Designing a nanobody against a Campylobacterota plasmid stabilization protein

This site on a plasmid stabilization protein from Campylobacterota puts acidic side chains right beside exposed valines. A binder has to cover the greasy patch while giving the carboxylates polar partners to replace the water they lose.

The target sequence is: MNIEKSKDYERTFKRITKRYILTCENIESTIELFKTDSSNQKLQFKKIQCKHDKNRHSIRIPNTQYRILISIDENVAVLQCICDHDEYSMRNKRC

The starting nanobody is: QVQLVESGGALVQPGGSLRLSCAASGFTFSLNNMRWYRQAPGKEREWVATIFRRDNVKAYEDSVKGRFTISRDDARNTVYLQMNSLKPEDTAVYYCAKRRSGGSGPNGPLSWGQGTQVTVSS

This is the structural model for those sequences.
């Protein structure tokens, strides 16, 4: 699984880590767990119904209310954002 | 209906460069991820690179990272593959592809072009 990061992901990562909401290690360990064991129950990996992104998924950052939105195509997963509940809902309403 | 037409394949020496083009028609190009595959003689077709719709996020197979660049021009319905520092092991027929409509998920069937031959030989 190749992991790539969108510009939106980089922006949300920077905001969240610079505001000390989550650590870089919290986020990166979640991504590593996804790469090695995507079925791990801590991730709550699920597909999201989207009109234009038919391959949108999300994973939970364990022990937080944050999720990472992911677009998957074959062996490529693009990290789209790190989102709280409100941002997650807003982005999925128009995806 | 869907047509994908690759061009730009040639014979080049090791270390050389080529730019492949894929002209697309019969679908909404800007709403589709586009990808390149290659098939060397006697081998299965293998993934080379993908460019995602809208945000143009790019992904590459490990052996081509740093040497190949995928790009797209949504106004011209064209996807490109710039290949630099070519090696003999890059010799293959190169195909562009898109996921067929119908929502079969991340591993659904692809529509293919007819391919363009790249040969790297001294």
């Amino acid at each position: 699984m190749n992991i790539e990061k969108s510009k939106d992901y980089e922006r949300t990562f920077k905001r969240i880590t610079k505001r000390y909401i989550l650590t870089c290690e919290n986020i990166e360990s979640t991504i590593e767990l996804f790469k090695t064991d995507s079925s791990n129950q801590k991730l709550q990996f699920k597909k999201i119904q989207c009109k234009h992104d038919k391959n949108r998924h999300s994973i939970r950052i364990p022990n937080t209310q944050y999720r990472i939105l992911i677009s998957i195509d074959e062996n490529v997963a693009v990290l789209q954002c790190i989102c709280d509940h409100d941002e997650y809902s807003m982005r999925n309403k128009r995806c | 209906q869907v047509q994908l037409v690759e061009s730009g394949g040639a014979l080049v020496q090791p270390g050389g460069s080529l730019r492949l083009s894929c002209a697309a028609s019969g679908f909404t190009f800007s709403l589709n991820n586009m990808r390149w595959y290659r098939q060397a003689p006697g081998k299965e077709r293998e993934w080379v690179a993908t460019i995602f719709r809208r945000d143009n996020v790019k992904a590459y197979e490990d052996s081509v990272k740093g040497r190949f660049t995928i790009s797209r021009d949504d106004a011209r319905n064209t996807v490109y593959l710039q290949m630099n520092s070519l090696k003999p092991e890059d010799t293959a027929v190169y195909y562009c592809a898109k996921r067929r409509s119908g929502g079969s998920g991340p591993n659904g069937p692809l529509s293919w072009g007819q391919g363009t031959q790249v040969t790297v030989s001294s």

Numbering runs sequentially along each chain rather than by an antibody scheme. Both the structures and the changes in binding come from computation, with nothing measured in the lab.

At the start, the binder's Arg35 (CDR1) and Arg99 (CDR3) form salt bridges with target loop residues Asp73 and Glu74, while CDR2 lies across the target strands carrying Glu4, Val76 and Val78. Each round mutates the current lead, which is replaced only when predicted binding improves.

Round 1 is V57I+P106S, and predicted affinity declines sharply. The binder's Val57 (CDR2) rests against target Glu4, Ser6 and Val78, while its Pro106 (CDR3) meets target Ile72 and shares a backbone hydrogen bond with Glu74. The variant cannot be placed reliably, so extra bulk and a looser loop are only possible causes.

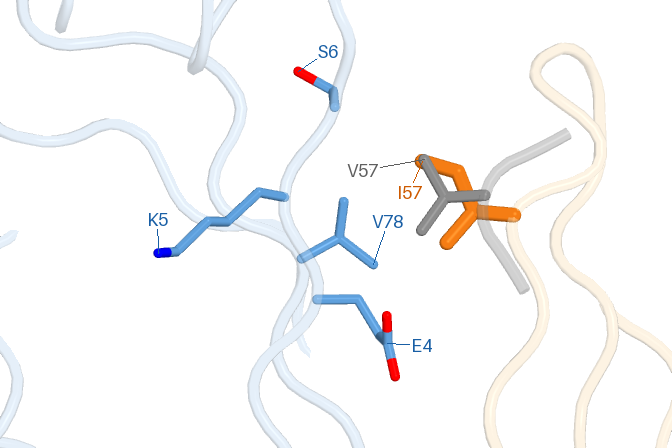
V57I near target Glu4, Ser6 and Val78, with the old side chain gray, the new one orange and target residues blue. Dashes in these pictures mark polar contacts in a single prediction; some don't hold up in repeat predictions, and the text doesn't count them.

In round 2, what V57E+G105A does to predicted binding is send it far down. The binder's Gly105 (CDR3) only grazes target Asn55. No dependable complex emerges, but a glutamate at binder position 57 might be repelled by target Glu4.

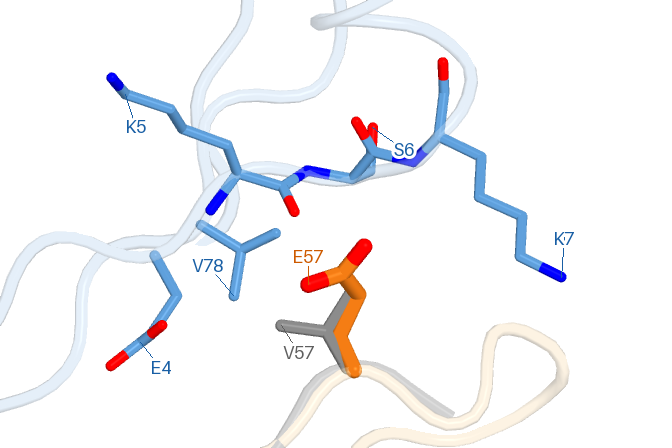
V57E laid onto the earlier design's pose, near target Glu4, Ser6 and Val78.

According to the modelling, round 3's R35N+G105T greatly decreases binding. The variant's position is uncertain, but a short, neutral asparagine cannot reproduce the salt bridges from binder Arg35 to target Asp73 and Glu74. Threonine may also restrict CDR3.

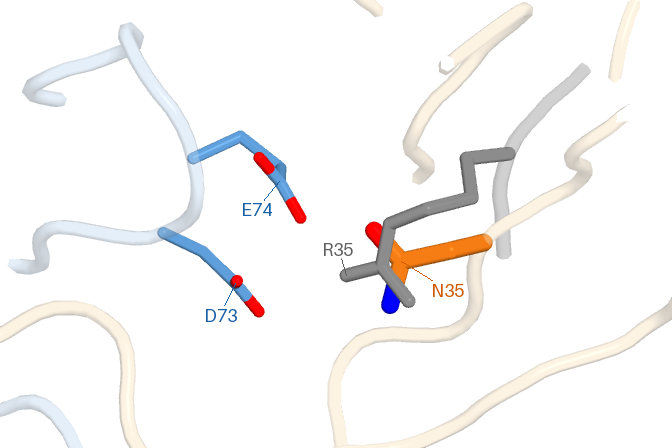
R35N beside target Asp73 and Glu74.

Round 4, F52L+P106G, brings a steep decline in expected affinity. The binder's Phe52 (CDR2) covers target Asp73, Val76 and Val78. Leucine offers less flat surface and glycine frees a backbone that proline constrains, though there is no trustworthy structure to test either idea.

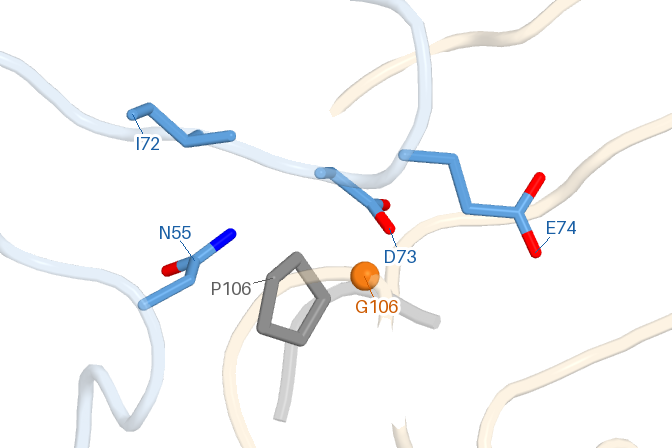
P106G near target Ile72, Asp73 and Glu74.

With S104G+N107T in round 5, predicted binding goes down. In CDR3, Ser104 has no lasting contact and Asn107 just brushes target Glu74. The variant has no clear placement, and these contacts do not explain the loss.

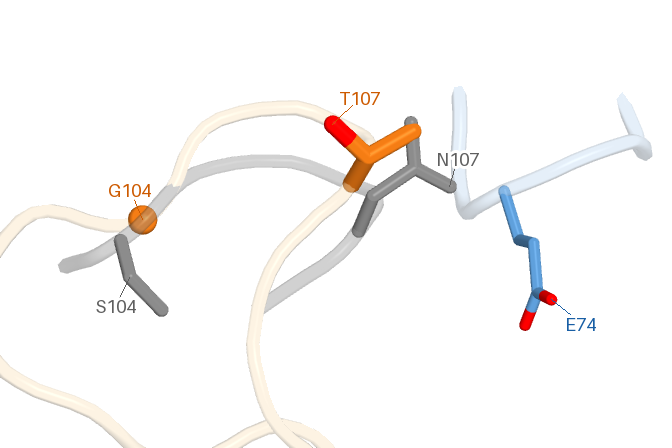
S104G+N107T with target Glu74.

In round 6, the calculation has N33K+R53H decreasing binding severely. The binder's Asn33 (CDR1) hydrogen bonds to target Asp73, and its Arg53 (CDR2) to the backbone of target His52. Lysine has a suitable charge for an aspartate but may be too long here; the new arrangement is unresolved.

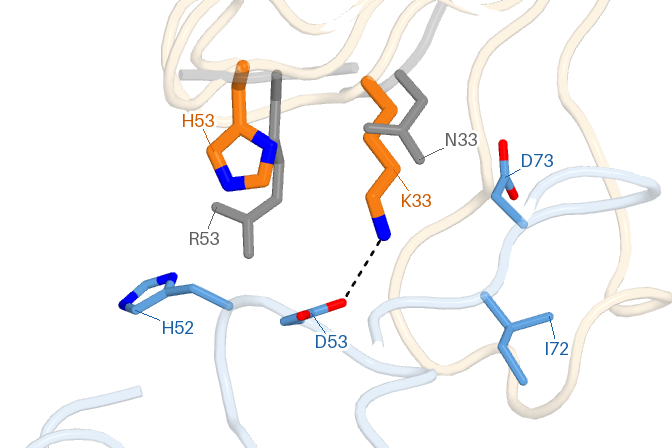
N33K+R53H near target His52, Asp53 and Asp73.

Round 7, R99L+P106I, falls far below the current lead in predicted affinity. Leucine cannot keep binder Arg99's salt bridges to target Asp73 and Glu74. No convincing fit appears, but leaving those acids short of partners is probably costly, and losing the proline may add to that.

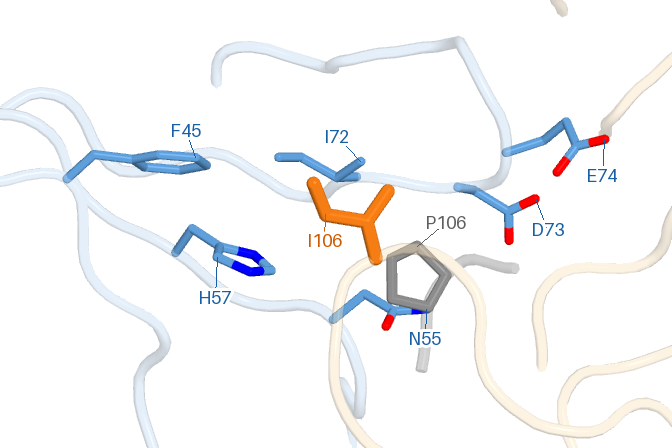
P106I near target Asn55, Ile72, Asp73 and Glu74.

What happens with R53H+G102P in round 8 is that predicted binding goes up greatly. The binder's His53 keeps the hydrogen bond to the target's His52 backbone. In CDR3, Pro102 leans on target Lys54, where glycine had no stable contact, and may also stiffen the loop. Binder Leu31, Arg54 and Asp55 gain packing against target His52, Asp53 and Ser6, respectively. Neither mutation can be credited alone, although histidine's presence here points suspicion at N33K in round 6. This becomes the current lead.

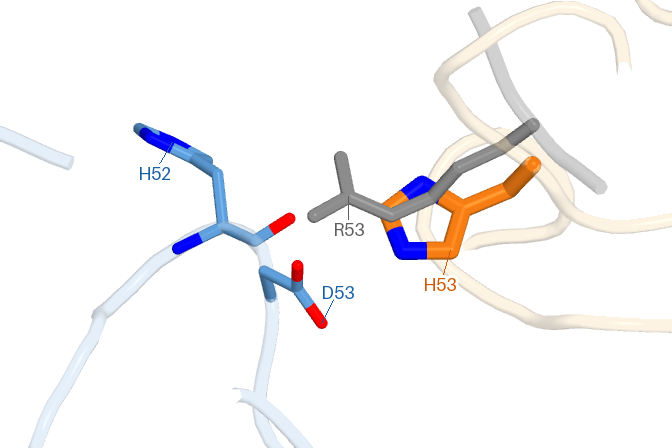
R53H beside target His52 and Asp53.

By the model's account, N33D+K58I in round 9 strongly decreases binding. The binder's Lys58 (CDR2) hardly reaches target Glu4. Although the geometry is uncertain, the likelier problem is turning binder Asn33 into an acid next to target Asp73.

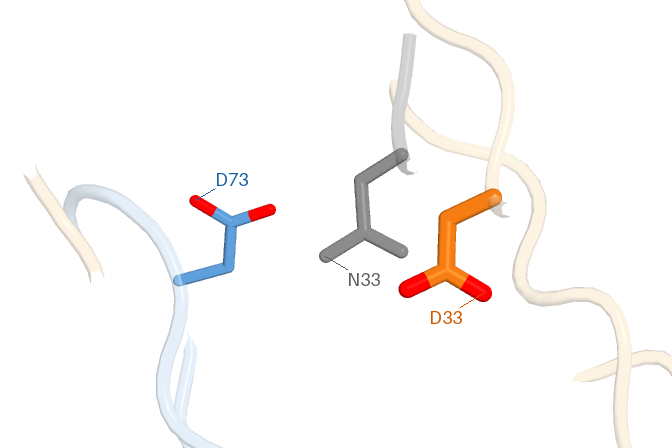
N33D beside target Asp73.

For round 10, R54N+R99F, the affinity forecast is a large decline. The binder's Arg54 (CDR2) hydrogen bonds to the target's His52 backbone and lies against Asp53, while binder Arg99 pairs with target Asp73. The variant has no settled position, but phenylalanine, like leucine earlier, cannot supply that charge.

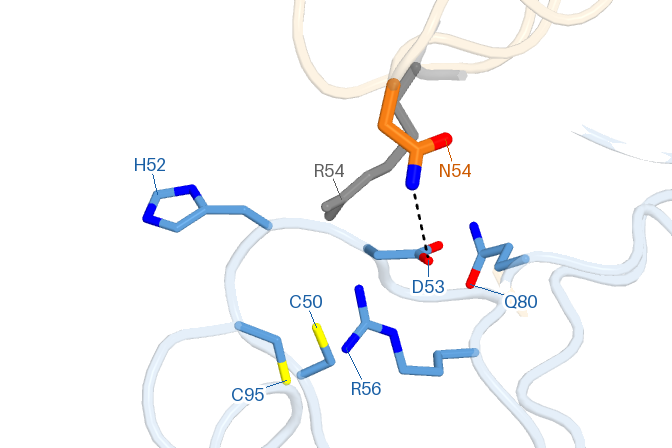
R54N near target His52, Asp53 and Arg56.

Round 11 repeats V57I+P106S on the current lead, and computed binding again goes far down. Binder Val57 has the same neighbors as before, and Pro106 now also touches target Asp73. The variant still cannot be positioned with confidence.

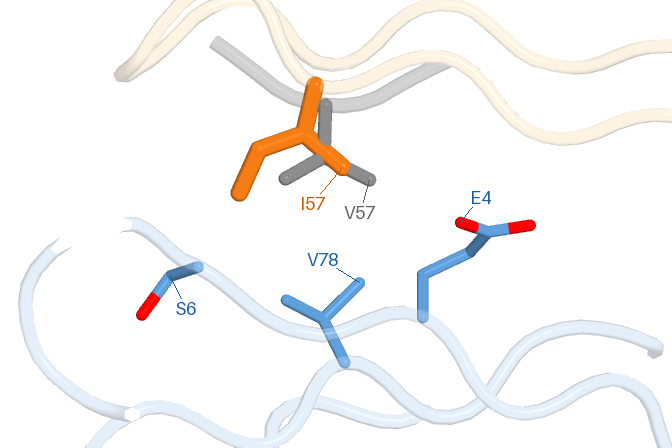
V57I near target Glu4, Ser6 and Val78.

According to the prediction, round 12's R35Y+A59T weakens binding greatly. Tyrosine gives up binder Arg35's salt bridge to target Asp73, and branched threonine may crowd the spot where binder Ala59 (CDR2) meets target Glu4 and Val76. Without a reliable complex, both explanations are tentative.

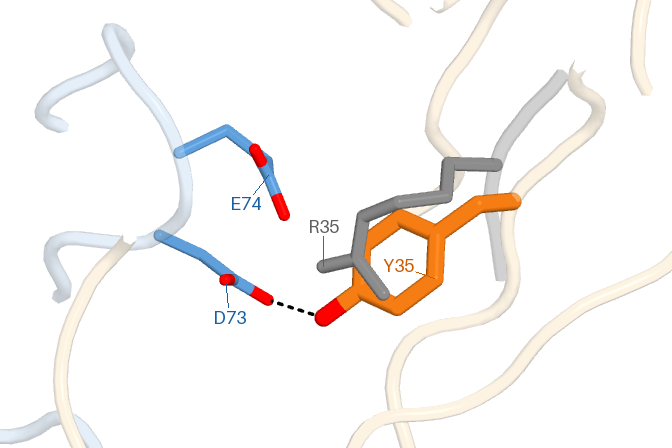
R35Y beside target Asp73 and Glu74.

Round 13, R54Q+G103A, shows a large drop in modelled affinity. The backbone of binder Gly103 (CDR3) hydrogen bonds to target Lys47, perhaps in a shape that alanine disfavors. Whether glutamine keeps Arg54's contacts is unknown, since the placement is doubtful.

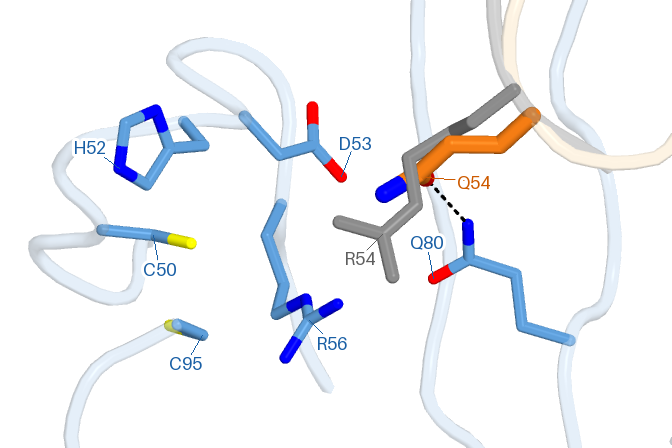
R54Q near target His52, Asp53 and Arg56.

With D55S+K58R in round 14, expected binding falls a long way. The binder's Asp55 (CDR2) touches target Ser6 and hydrogen bonds to Gln80, whereas serine holds neither. Binder Arg58 skims target Glu4 just as lysine does, and binder Arg54 loses its packing against target Asp53. These losses seem to outweigh any relief from removing an acid near that aspartate.

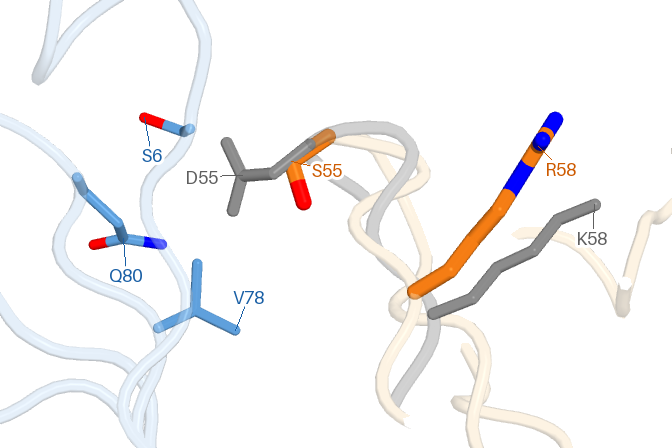
D55S+K58R with target Ser6, Val78 and Gln80.

In round 15, the model has P102G+P106S decreasing binding heavily. Back at glycine, binder position 102 lets go of target Lys54. Binder Ser106 rests against target Glu74 but lacks proline's backbone hydrogen bond and its packing with Ile72 and Asp73. The bond from binder Gly103 to target Lys47 also disappears, suggesting that one or both prolines hold CDR3 in shape.

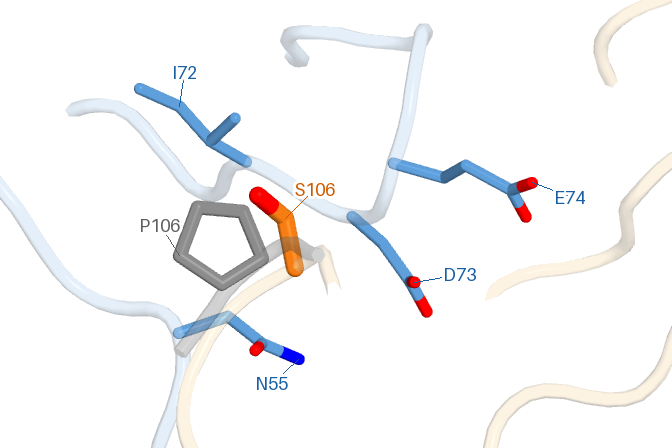
P106S near target Ile72, Asp73 and Glu74.

Round 16, R54I+N56G, is a predicted improvement in affinity. Binder Ile54 still lies against target Asp53, giving up arginine's hydrogen bond but removing a positive charge near target Arg56. Asparagine and glutamine also remove that charge in losing pairs, so charge relief is not a full explanation. Binder position 56 (CDR2) makes no persistent contact either way, though glycine may ease the turn. Target Glu74 swaps a hydrogen bond from binder Tyr37 for one from Thr50 and gains packing from binder Trp47 and Pro106. Both mutations carry forward.

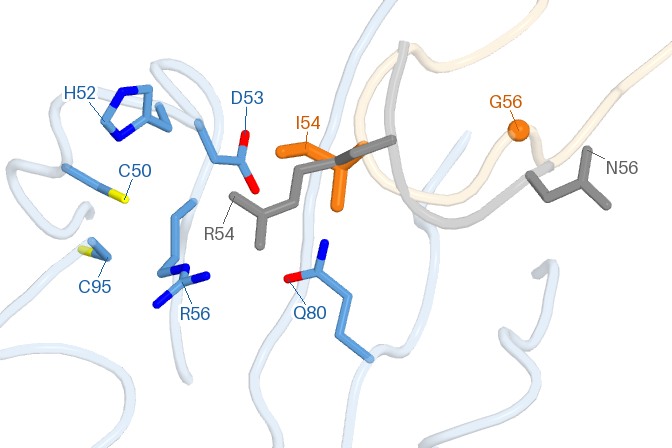
R54I+N56G near target His52, Asp53 and Arg56.

In round 17, what T50F+A59S does to predicted binding is raise it. In CDR2, Phe50 trades threonine's hydrogen bond for packing across target Asp73, Glu74 and Val76. Binder Ser59 keeps alanine's contact with Val76 and adds hydrogen bonds to target Asn2 and Glu4. Binder Tyr37 regains its bond to target Glu74, binder Phe52 shifts from target Asp73 and Val76 toward Asp53, and binder Pro106 loses its backbone bond. Broader coverage and the new hydroxyl plausibly repay the losses, and both mutations are kept.

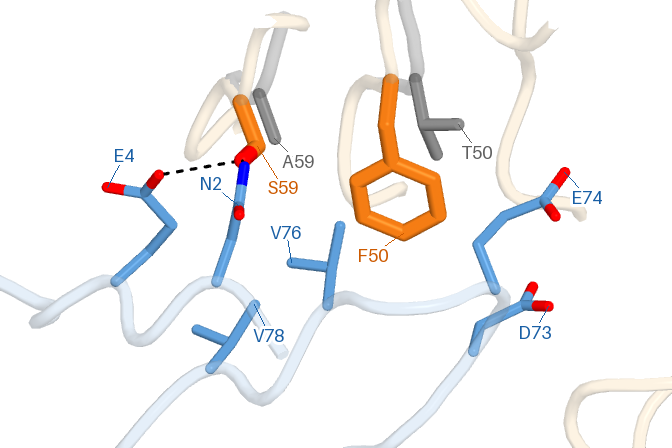
T50F+A59S with target Asn2, Glu4, Asp73, Glu74 and Val76.

The best design overall carries T50F+R53H+R54I+N56G+A59S+G102P. It is predicted to bind far better than the start, with a confidently modelled interface.

Its sequence is: QVQLVESGGALVQPGGSLRLSCAASGFTFSLNNMRWYRQAPGKEREWVAFIFHIDGVKSYEDSVKGRFTISRDDARNTVYLQMNSLKPEDTAVYYCAKRRSPGSGPNGPLSWGQGTQVTVSS

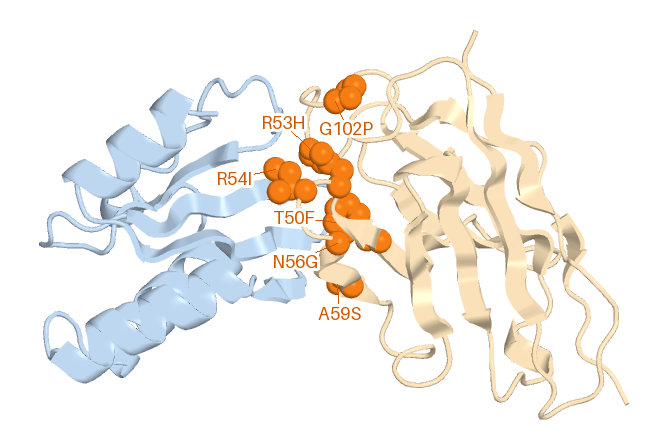
The whole final complex, with the target pale blue, the binder pale orange and side chains that differ from the start as orange spheres.

The predictions favor a binder that surrounds target Asp73 and Glu74 with positive charge and hydrogen bond donors, here Arg35, Arg99, Asn33 and framework Tyr37. Over the target's valines, they favor aromatic and compact nonpolar side chains: Trp47, Phe50, Phe52 and Val57. At the edges, a small hydroxyl at binder position 59 suits target Asn2 and Glu4, while binder His53 and Ile54 give the target's His52 and Asp53 a backbone hydrogen bond and packing. In CDR3, the favored design has Pro102, Gly103 and Pro106.

The predictions argue against neutralizing binder Arg35 or Arg99, placing acids at binder positions 33 or 57, shortening Asp55, or replacing Pro106. Since every mutation comes in a pair, each of these single-position preferences remains an inference.